User: The target is a DNA alkylation repair protein from the Chryseobacterium group: MLAKAFDHHCSITGYEQSLPKIKTWLNDSNANVKRAVIEGFRICMGRPYFKEHPKVAIHLISAHRSEDSEYLRKSVGNALRDIGKKHPAEVSEELAT

The starting antibody Fv, numbered sequentially along each chain, is: VH: EVQLVESGGGLVKPGGSLKLSCTASGFTSDNDPMSWVRQTPEKRLEWVAFIQEVFDATYYPDTVKGRFTISRDNAENTLYLQMSSLKSEDTAIYYCARVDKHEEEYWGLGTTLTVSS VL: DIQMTQSPSSLSASLGGRVTITCKASQDIYDYLAWYQHKPGKGPRLLIHYADILQPGIPSRFSGSGSGRDYSFSISNLEPEDVATYYCLQESSDPSFGAGTKLELK

Backbone model:
């Protein structure tokens, strides 16, 4: 539900226009807010902006791979694995850094 | 110590309305997602409402959509479930649930709604 | 909507024994699977989240495993306090619970 809520909010506002809020949410003290964004990118990768700019989402997700929350770390790994099915080169490039 | 206490359950006739409350205490986090979940007489658990105000999100399953409204008053630390057009199938124990900023999950003890002629 | 098929519906087992409960999802749920314990007069209690992550304070005799559509939950060294109904929950989409498994001691 959190992932769906995030994607719906961005669809009303616009995905590119939501980037400043997405970055704010990824630094929220509440782990559920961060997780909503990370997991929501699996949905957002199907949206026009992120289809054209997959590295934006991949980079934002990858920046959280060392989170203290075990649930967040698992969410990051699963998101990158799933995105890598359609964007293998971009995910491989990100993980090499 | 954290606590969630539901109230407002009772006996209602079909077609009636009722508002449930869930009062939270001891929570120190903002932006916690909250839910209403019910247990039917057949002991099935069913999700009935979700709220996360950070994303302007409220969600409902089709079984209650249009009849139930979840809302939260953060100043009163209270979650609500407004129910209307009640059916016998809505008879259940209603629980509120909350996930804090550390992903710890808390539940109340429930409040009972009986919808009967 | 994602259906969860939980098996068995009831179990009877001896103290100190081991039981296993399974849930099968109608589609991939990407490990967004939780296990709950529920006793009459109390709220549900989260035991395991994300398929295999044990909640703080839950004894290690509880465990979860699985991936894709197929998930399992086990209790070893059964104790009297384990008498309860157990439910799986998927949160990959709109949440849905398994029908539950009632555990009794012989």
């Amino acid at each position: 539900m959190l992932a769906k809520a995030f994607d719906h909010h961005c669809s009303i506002t616009g995905y590119e226009q939501s980037l400043p809020k997405i970055k704010t949410w990824l630094n929220d003290s509440n782990a559920n807010v961060k997780r909503a964004v990370i997991e929501g990118f699996r949905i957002c990768m199907g949206r026009p902006y992120f289809k054209e700019h997959p590295k934006v989402a991949i980079h934002l997700i990858s920046a959280h791979r060392s989170e203290d929350s075990e649930y967040l770390r698992k969410s990051v790994g699963n998101a990158l694995r799933d995105i890598g099915k359609k964007h293998p080169a971009e995910v491989s490039e990100e993980l090499a850094t | 110590e954290v606590q969630l206490v539901e109230s407002g359950g009772g006996l209602v006739k079909p077609g009636g309305s009722l508002k449930l409350s869930c009062t939270a205490s001891g929570f120190t986090s903002d932006n916690d997602p909250m839910s209403w979940v019910r247990q039917t007489p057949e002991k099935r658990l069913e999700w009935v409402a979700f709220i996360q105000e950070v994303f302007d999100a409220t969600y409902y399953p089709d079984t209650v959509k249009g009849r139930f409204t979840i809302s939260r008053d953060n100043a009163e630390n209270t979650l609500y479930l407004q129910m209307s057009s009640l059916k016998s199938e809505d008879t259940a124990i209603y629980y509120c649930a909350r996930v804090d900023k550390h992903e710890e999950e808390y539940w109340g003890l429930g409040t009972t709604l009986t919808v009967s002629s | 909507d994602i259906q969860m098929t939980q098996s068995p519906s009831s179990l009877s087992a001896s103290l100190g024994g081991r039981v296993t409960i399974t849930c099968k999802a109608s589609q991939d749920i990407y490990d967004y699977l939780a296990w709950y314990q529920h006793k009459p007069g109390k709220g549900p209690r989260l035991l395991i989240h994300y398929a295999d992550i044990l909640q703080p304070g839950i004894p290690s005799r509880f465990s979860g495993s699985g991936s894709g559509r197929d998930y399992s939950f086990s209790i070893s060294n059964l104790e009297p306090e384990d008498v309860a109904t157990y439910y799986c929950l998927q949160e990959s989409s709109d949440p849905s619970f398994g029908a539950g498994t009632k555990l009794e001691l012989k």

Advisor: All structures and binding outcomes here are computed predictions, not measurements.

User: Can the first step, VH Q52F and F55Y with VL E91D, be regarded as beneficial?

Advisor: Yes, it is predicted to help, and it becomes the baseline. VH F52 reaches beyond target L2 to N32 and V33. VH Y55 keeps the ring's packing against target A5, F6, H9, W25 and A36 and adds a hydrogen bond to the V33 backbone. VL D91 bonds to the backbone of target M1, which glutamate only grazed. Fuller packing and new hydrogen bonds may both contribute.

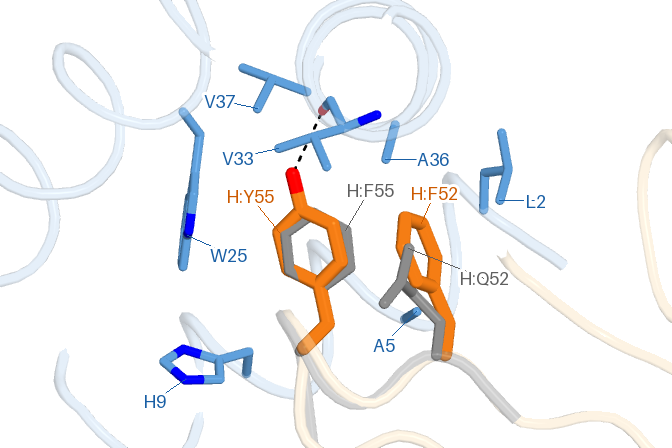
VH F55Y and Q52F near target L2, W25 and V33, with old side chains gray, new ones orange and target residues blue. Only one of the repeated predictions is pictured each time, with dashes for its possible hydrogen bonds; only those that persist from model to model count as bonds in the text.

User: Do VH P33N, F50I and K101V improve binding?

Advisor: No, predicted binding is far worse. In the baseline, VH P33 rests on target L2 and N32, VH F50 on target M1, and VH K101 on target N30. The variant cannot be placed reliably, so its contacts offer no explanation.

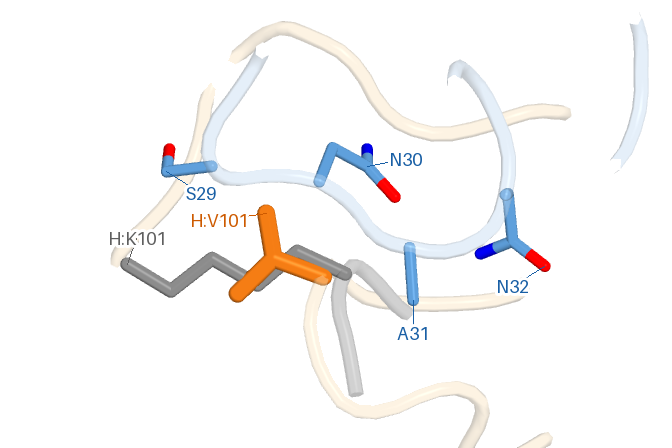
VH K101V beside target S29, N30, A31 and N32.

User: What do VH A57D and K101T with VL S93M do to the strength of the complex?

Advisor: They are predicted to weaken it greatly. VH D57 trades packing on target A5 for a hydrogen bond to H8, while VH T101 keeps lysine's contacts and VL M93 stays peripheral. Placing a charge where alanine met a nonpolar surface may be costly.

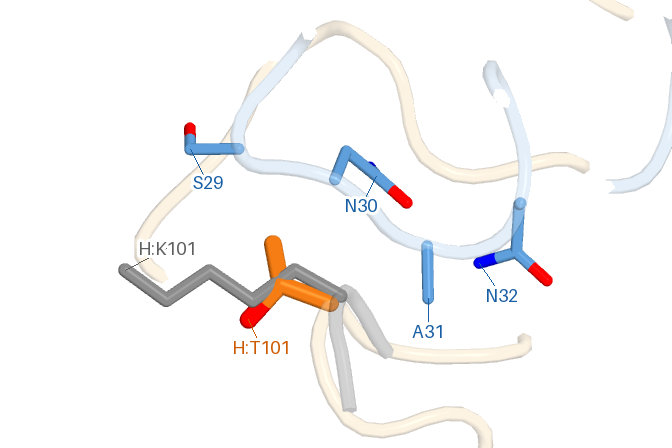
VH K101T beside target N30 and A31.

User: Identify the impact of VH V99S on binding strength.

Advisor: Predicted strength is essentially unaffected, so the baseline stays. Serine keeps the backbone hydrogen bond to target N32 and replaces valine's packing with another hydrogen bond, apparently an even exchange.

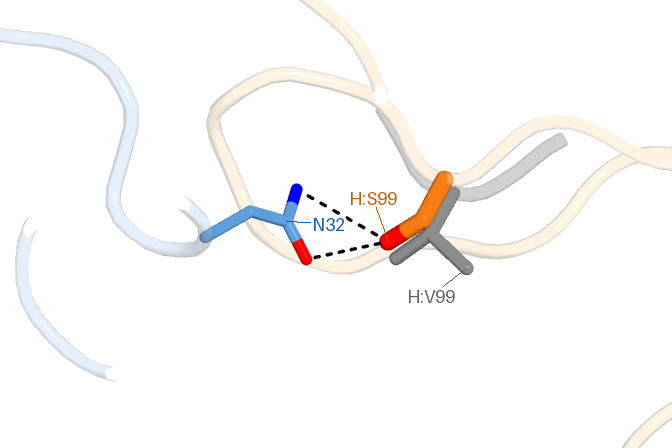
VH V99S beside target N32.

User: Are VH P33K and E103W with VL Y32Q and Y50S beneficial?

Advisor: No, they are predicted to be highly detrimental. They remove the VH E103 salt bridge to target R35, along with VL rings that lay against target E39, Y71, K74 and S75. No dependable bound arrangement emerges, so the new contacts are unknown.

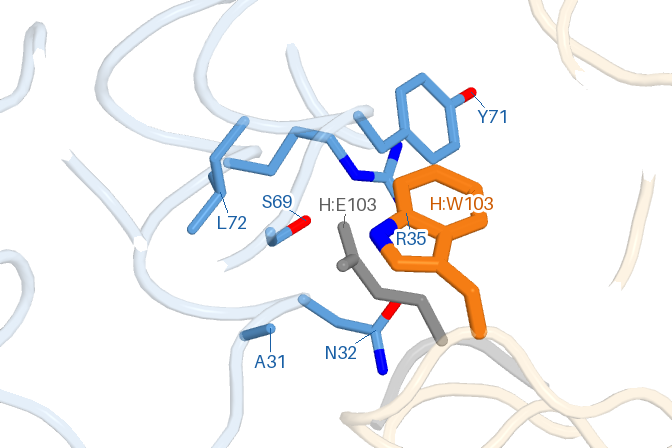
VH E103W, overlaid on the baseline pose, near target R35 and Y71.

User: Does binding improve with VH Y55W and D56K plus VL D52Y and I53R?

Advisor: No, it is predicted to worsen. VH W55 fills much the same site as tyrosine but loses the bond to the target V33 backbone. VH K56 gives up target H9, and VL Y52 gives up the salt bridge to target K74. These lost polar contacts plausibly explain the decline.

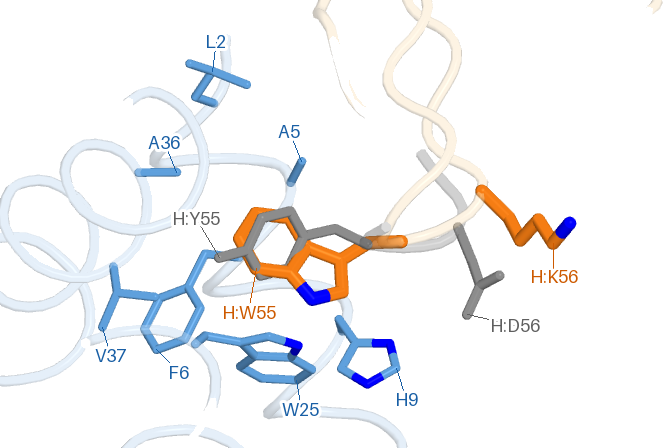
VH Y55W and D56K near target H9, W25 and V37.

User: What happens to the complex with VH F50S and E103Y plus VL Y30R and D52G?

Advisor: It is predicted to become much weaker, with no reliable pose. The acids that paired with target R35 and K74 are gone, as are the rings against target M1 and R42. Any of these losses could matter.

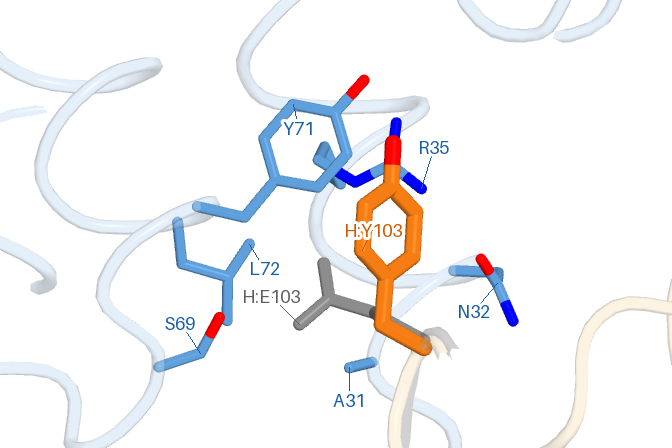
VH E103Y, overlaid on the baseline pose, near target R35 and Y71.

User: Identify the impact of VH Y55L and A57N with VL D52Q.

Advisor: Computed binding strength falls sharply. VH L55 still meets target A5, F6 and W25 but no longer V33 or A36, and VL Q52 cannot form the salt bridge to target K74. A new bond from VH N57 to the target A5 backbone apparently fails to compensate.

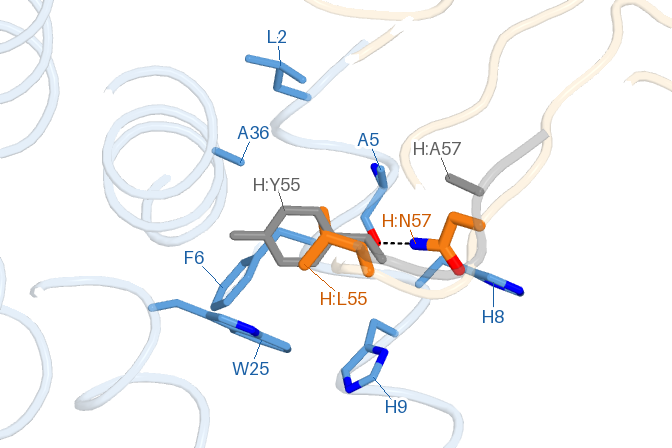
VH Y55L and A57N near target A5, F6 and W25.

User: Can VL P95E be considered beneficial?

Advisor: No, it is predicted to be inconsequential and is not kept. Glutamate lies against target M1 as proline did, suggesting that this contact does not require proline.

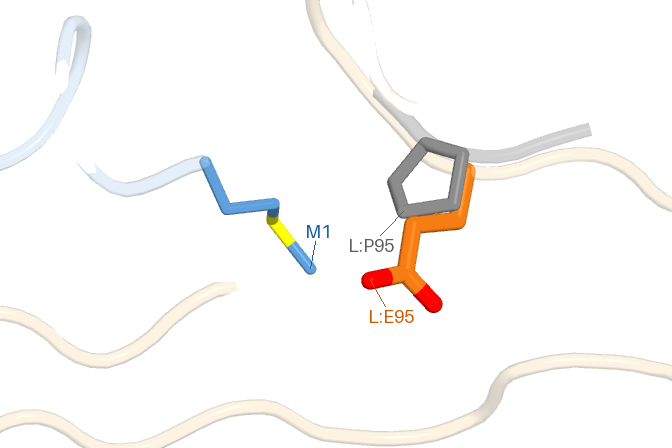
VL P95E beside target M1.

User: Does VL Y32N improve binding?

Advisor: Yes, predicted binding improves, making this the baseline. Tyrosine packed against target E39 and hydrogen-bonded to R42, whereas asparagine hydrogen-bonds to E39. Neighboring VL D31 gains a salt bridge to target R42 and a hydrogen bond to N78. A compact amide may suit this charged patch better than a bulky ring.

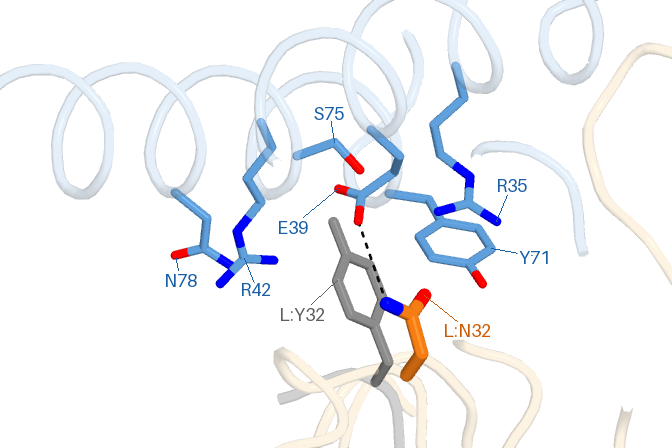
VL Y32N near target E39, R42 and N78.

User: What do VH P33H, V54K and Y55H with VL D94Y do to the complex?

Advisor: They greatly weaken the modelled complex. VH H55 retains only target W25 from tyrosine's partners, and VL Y94 loses the salt bridge to target K4. VH K54 swaps packing on target V33 for a salt bridge to D28, while VH H33 adds target L2. The lost hydrophobic packing may outweigh those gains.

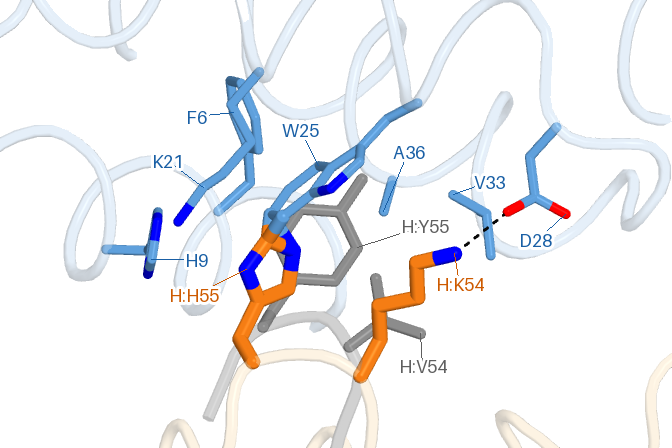
VH Y55H and V54K near target W25, D28 and V33.

User: Identify the impact of VH F50R and Y59F with VL N32I.

Advisor: Expected binding strength is about the same, and the baseline stands. VH R50 still contacts target M1, while VH F59 leaves M1 but keeps target K4 and A5. VL I32 packs against target E39 instead of bonding to it. New contacts from VH P33 and F52 to target M1 may offset the losses.

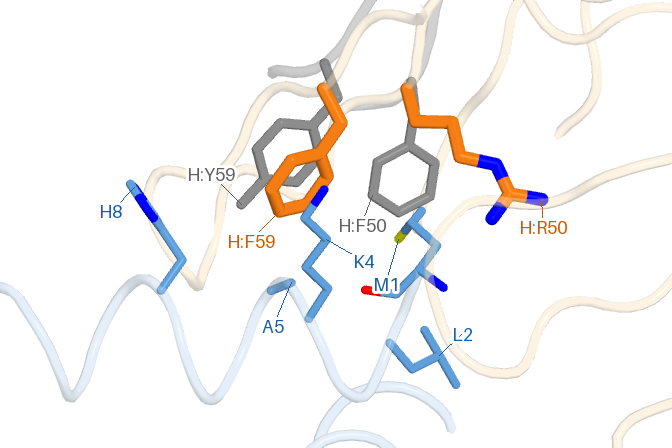
VH Y59F and F50R near target M1, K4 and A5.

User: Are VL N32F, D52T and D91F beneficial for engaging the target?

Advisor: No, they are predicted to be very harmful. VL F32 lies against target E39 and R42 without asparagine's hydrogen bond, VL T52 loses the salt bridge to target K74, and VL F91 loses a backbone bond to target M1. Each removes a polar contact, so the cost may be shared.

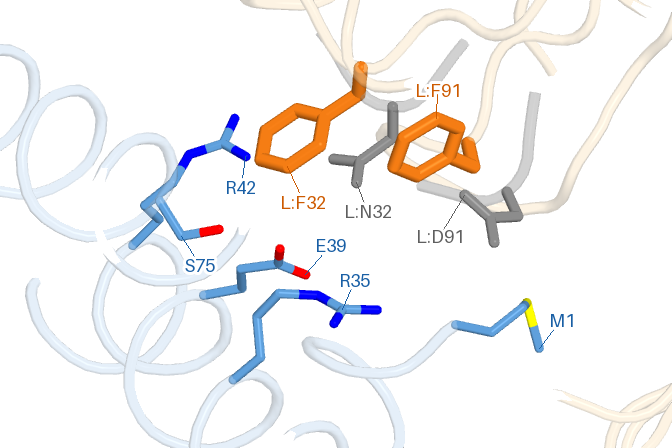
VL N32F and D91F near target M1, E39 and R42.

User: Do VH D30T, T58I and V99S with VL S93T improve binding?

Advisor: Yes, predicted binding improves, and all four enter the baseline. VH S99 again trades packing for a hydrogen bond to target N32, but that substitution was neutral alone. VH positions 30 and 58 have no stable target contact before or after, and VL T93 keeps a backbone bond to target M1. Elsewhere, VL D31 switches its salt bridge from target R42 to K74. The contacts do not clearly explain the gain.

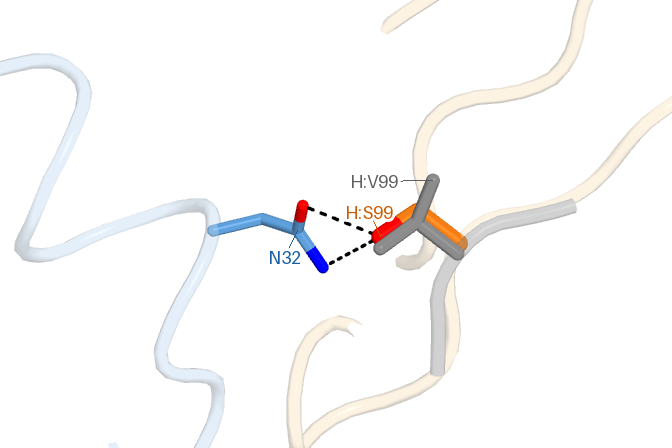
VH V99S next to target N32.

User: What do VH E53Q, V54P and Y55F do to the strength of the complex?

Advisor: They are predicted to weaken it. VH P54 keeps target V33 but loses W25, and VH F55 lacks the hydroxyl to bond with the target V33 backbone. VH position 53 makes no lasting contact either way. The missing bond, reduced packing or proline's constraint on the loop could be responsible.

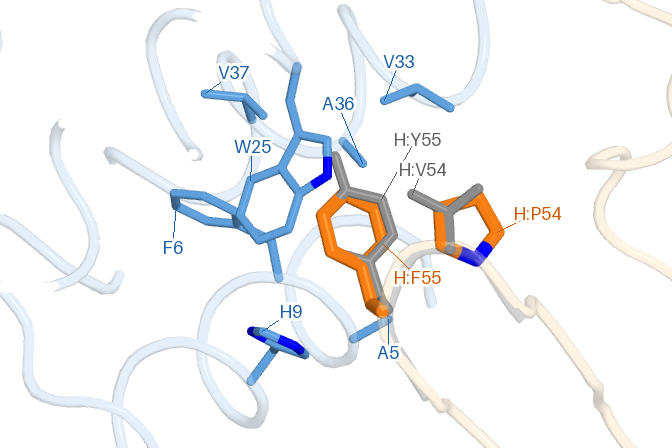
VH Y55F and V54P near target W25, V33 and A36.

User: Which design is best overall?

Advisor: The baseline carrying VH D30T, Q52F, F55Y, T58I and V99S with VL Y32N, E91D and S93T. It is predicted to bind far better than the start, with a confidently modelled interface: VH: EVQLVESGGGLVKPGGSLKLSCTASGFTSTNDPMSWVRQTPEKRLEWVAFIFEVYDAIYYPDTVKGRFTISRDNAENTLYLQMSSLKSEDTAIYYCARSDKHEEEYWGLGTTLTVSS VL: DIQMTQSPSSLSASLGGRVTITCKASQDIYDNLAWYQHKPGKGPRLLIHYADILQPGIPSRFSGSGSGRDYSFSISNLEPEDVATYYCLQDSTDPSFGAGTKLELK

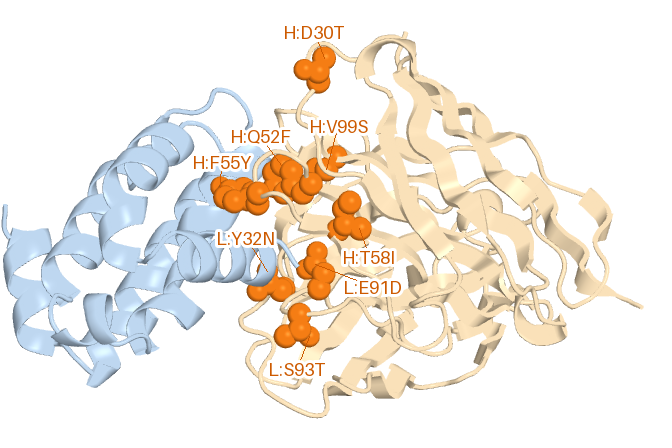
The final complex, with the target pale blue, the binder pale orange and side chains that differ from the start as orange spheres.

User: What does this target want from a binder?

Advisor: The predictions favor aromatic CDR-H2 residues against its hydrophobic patch: VH F52 on target L2 and V33, and VH Y55 on target A5, F6, W25 and A36, with a hydrogen bond to the V33 backbone. They also favor acids facing its basic residues, pairing VH E103 with target R35, VL D52 with target K74, and VL D94 with target K4.

At VL position 32, facing target E39, they favor a compact side chain. Asparagine is the only substitution predicted to help on its own, though isoleucine is tolerated in combination. VH position 99 and VL position 95 also allow some variation.

The predictions argue against replacing VH Y55, P33 or K101, or removing those acids. Every such variant fares worse, although each carries several substitutions, so the individual costs remain uncertain.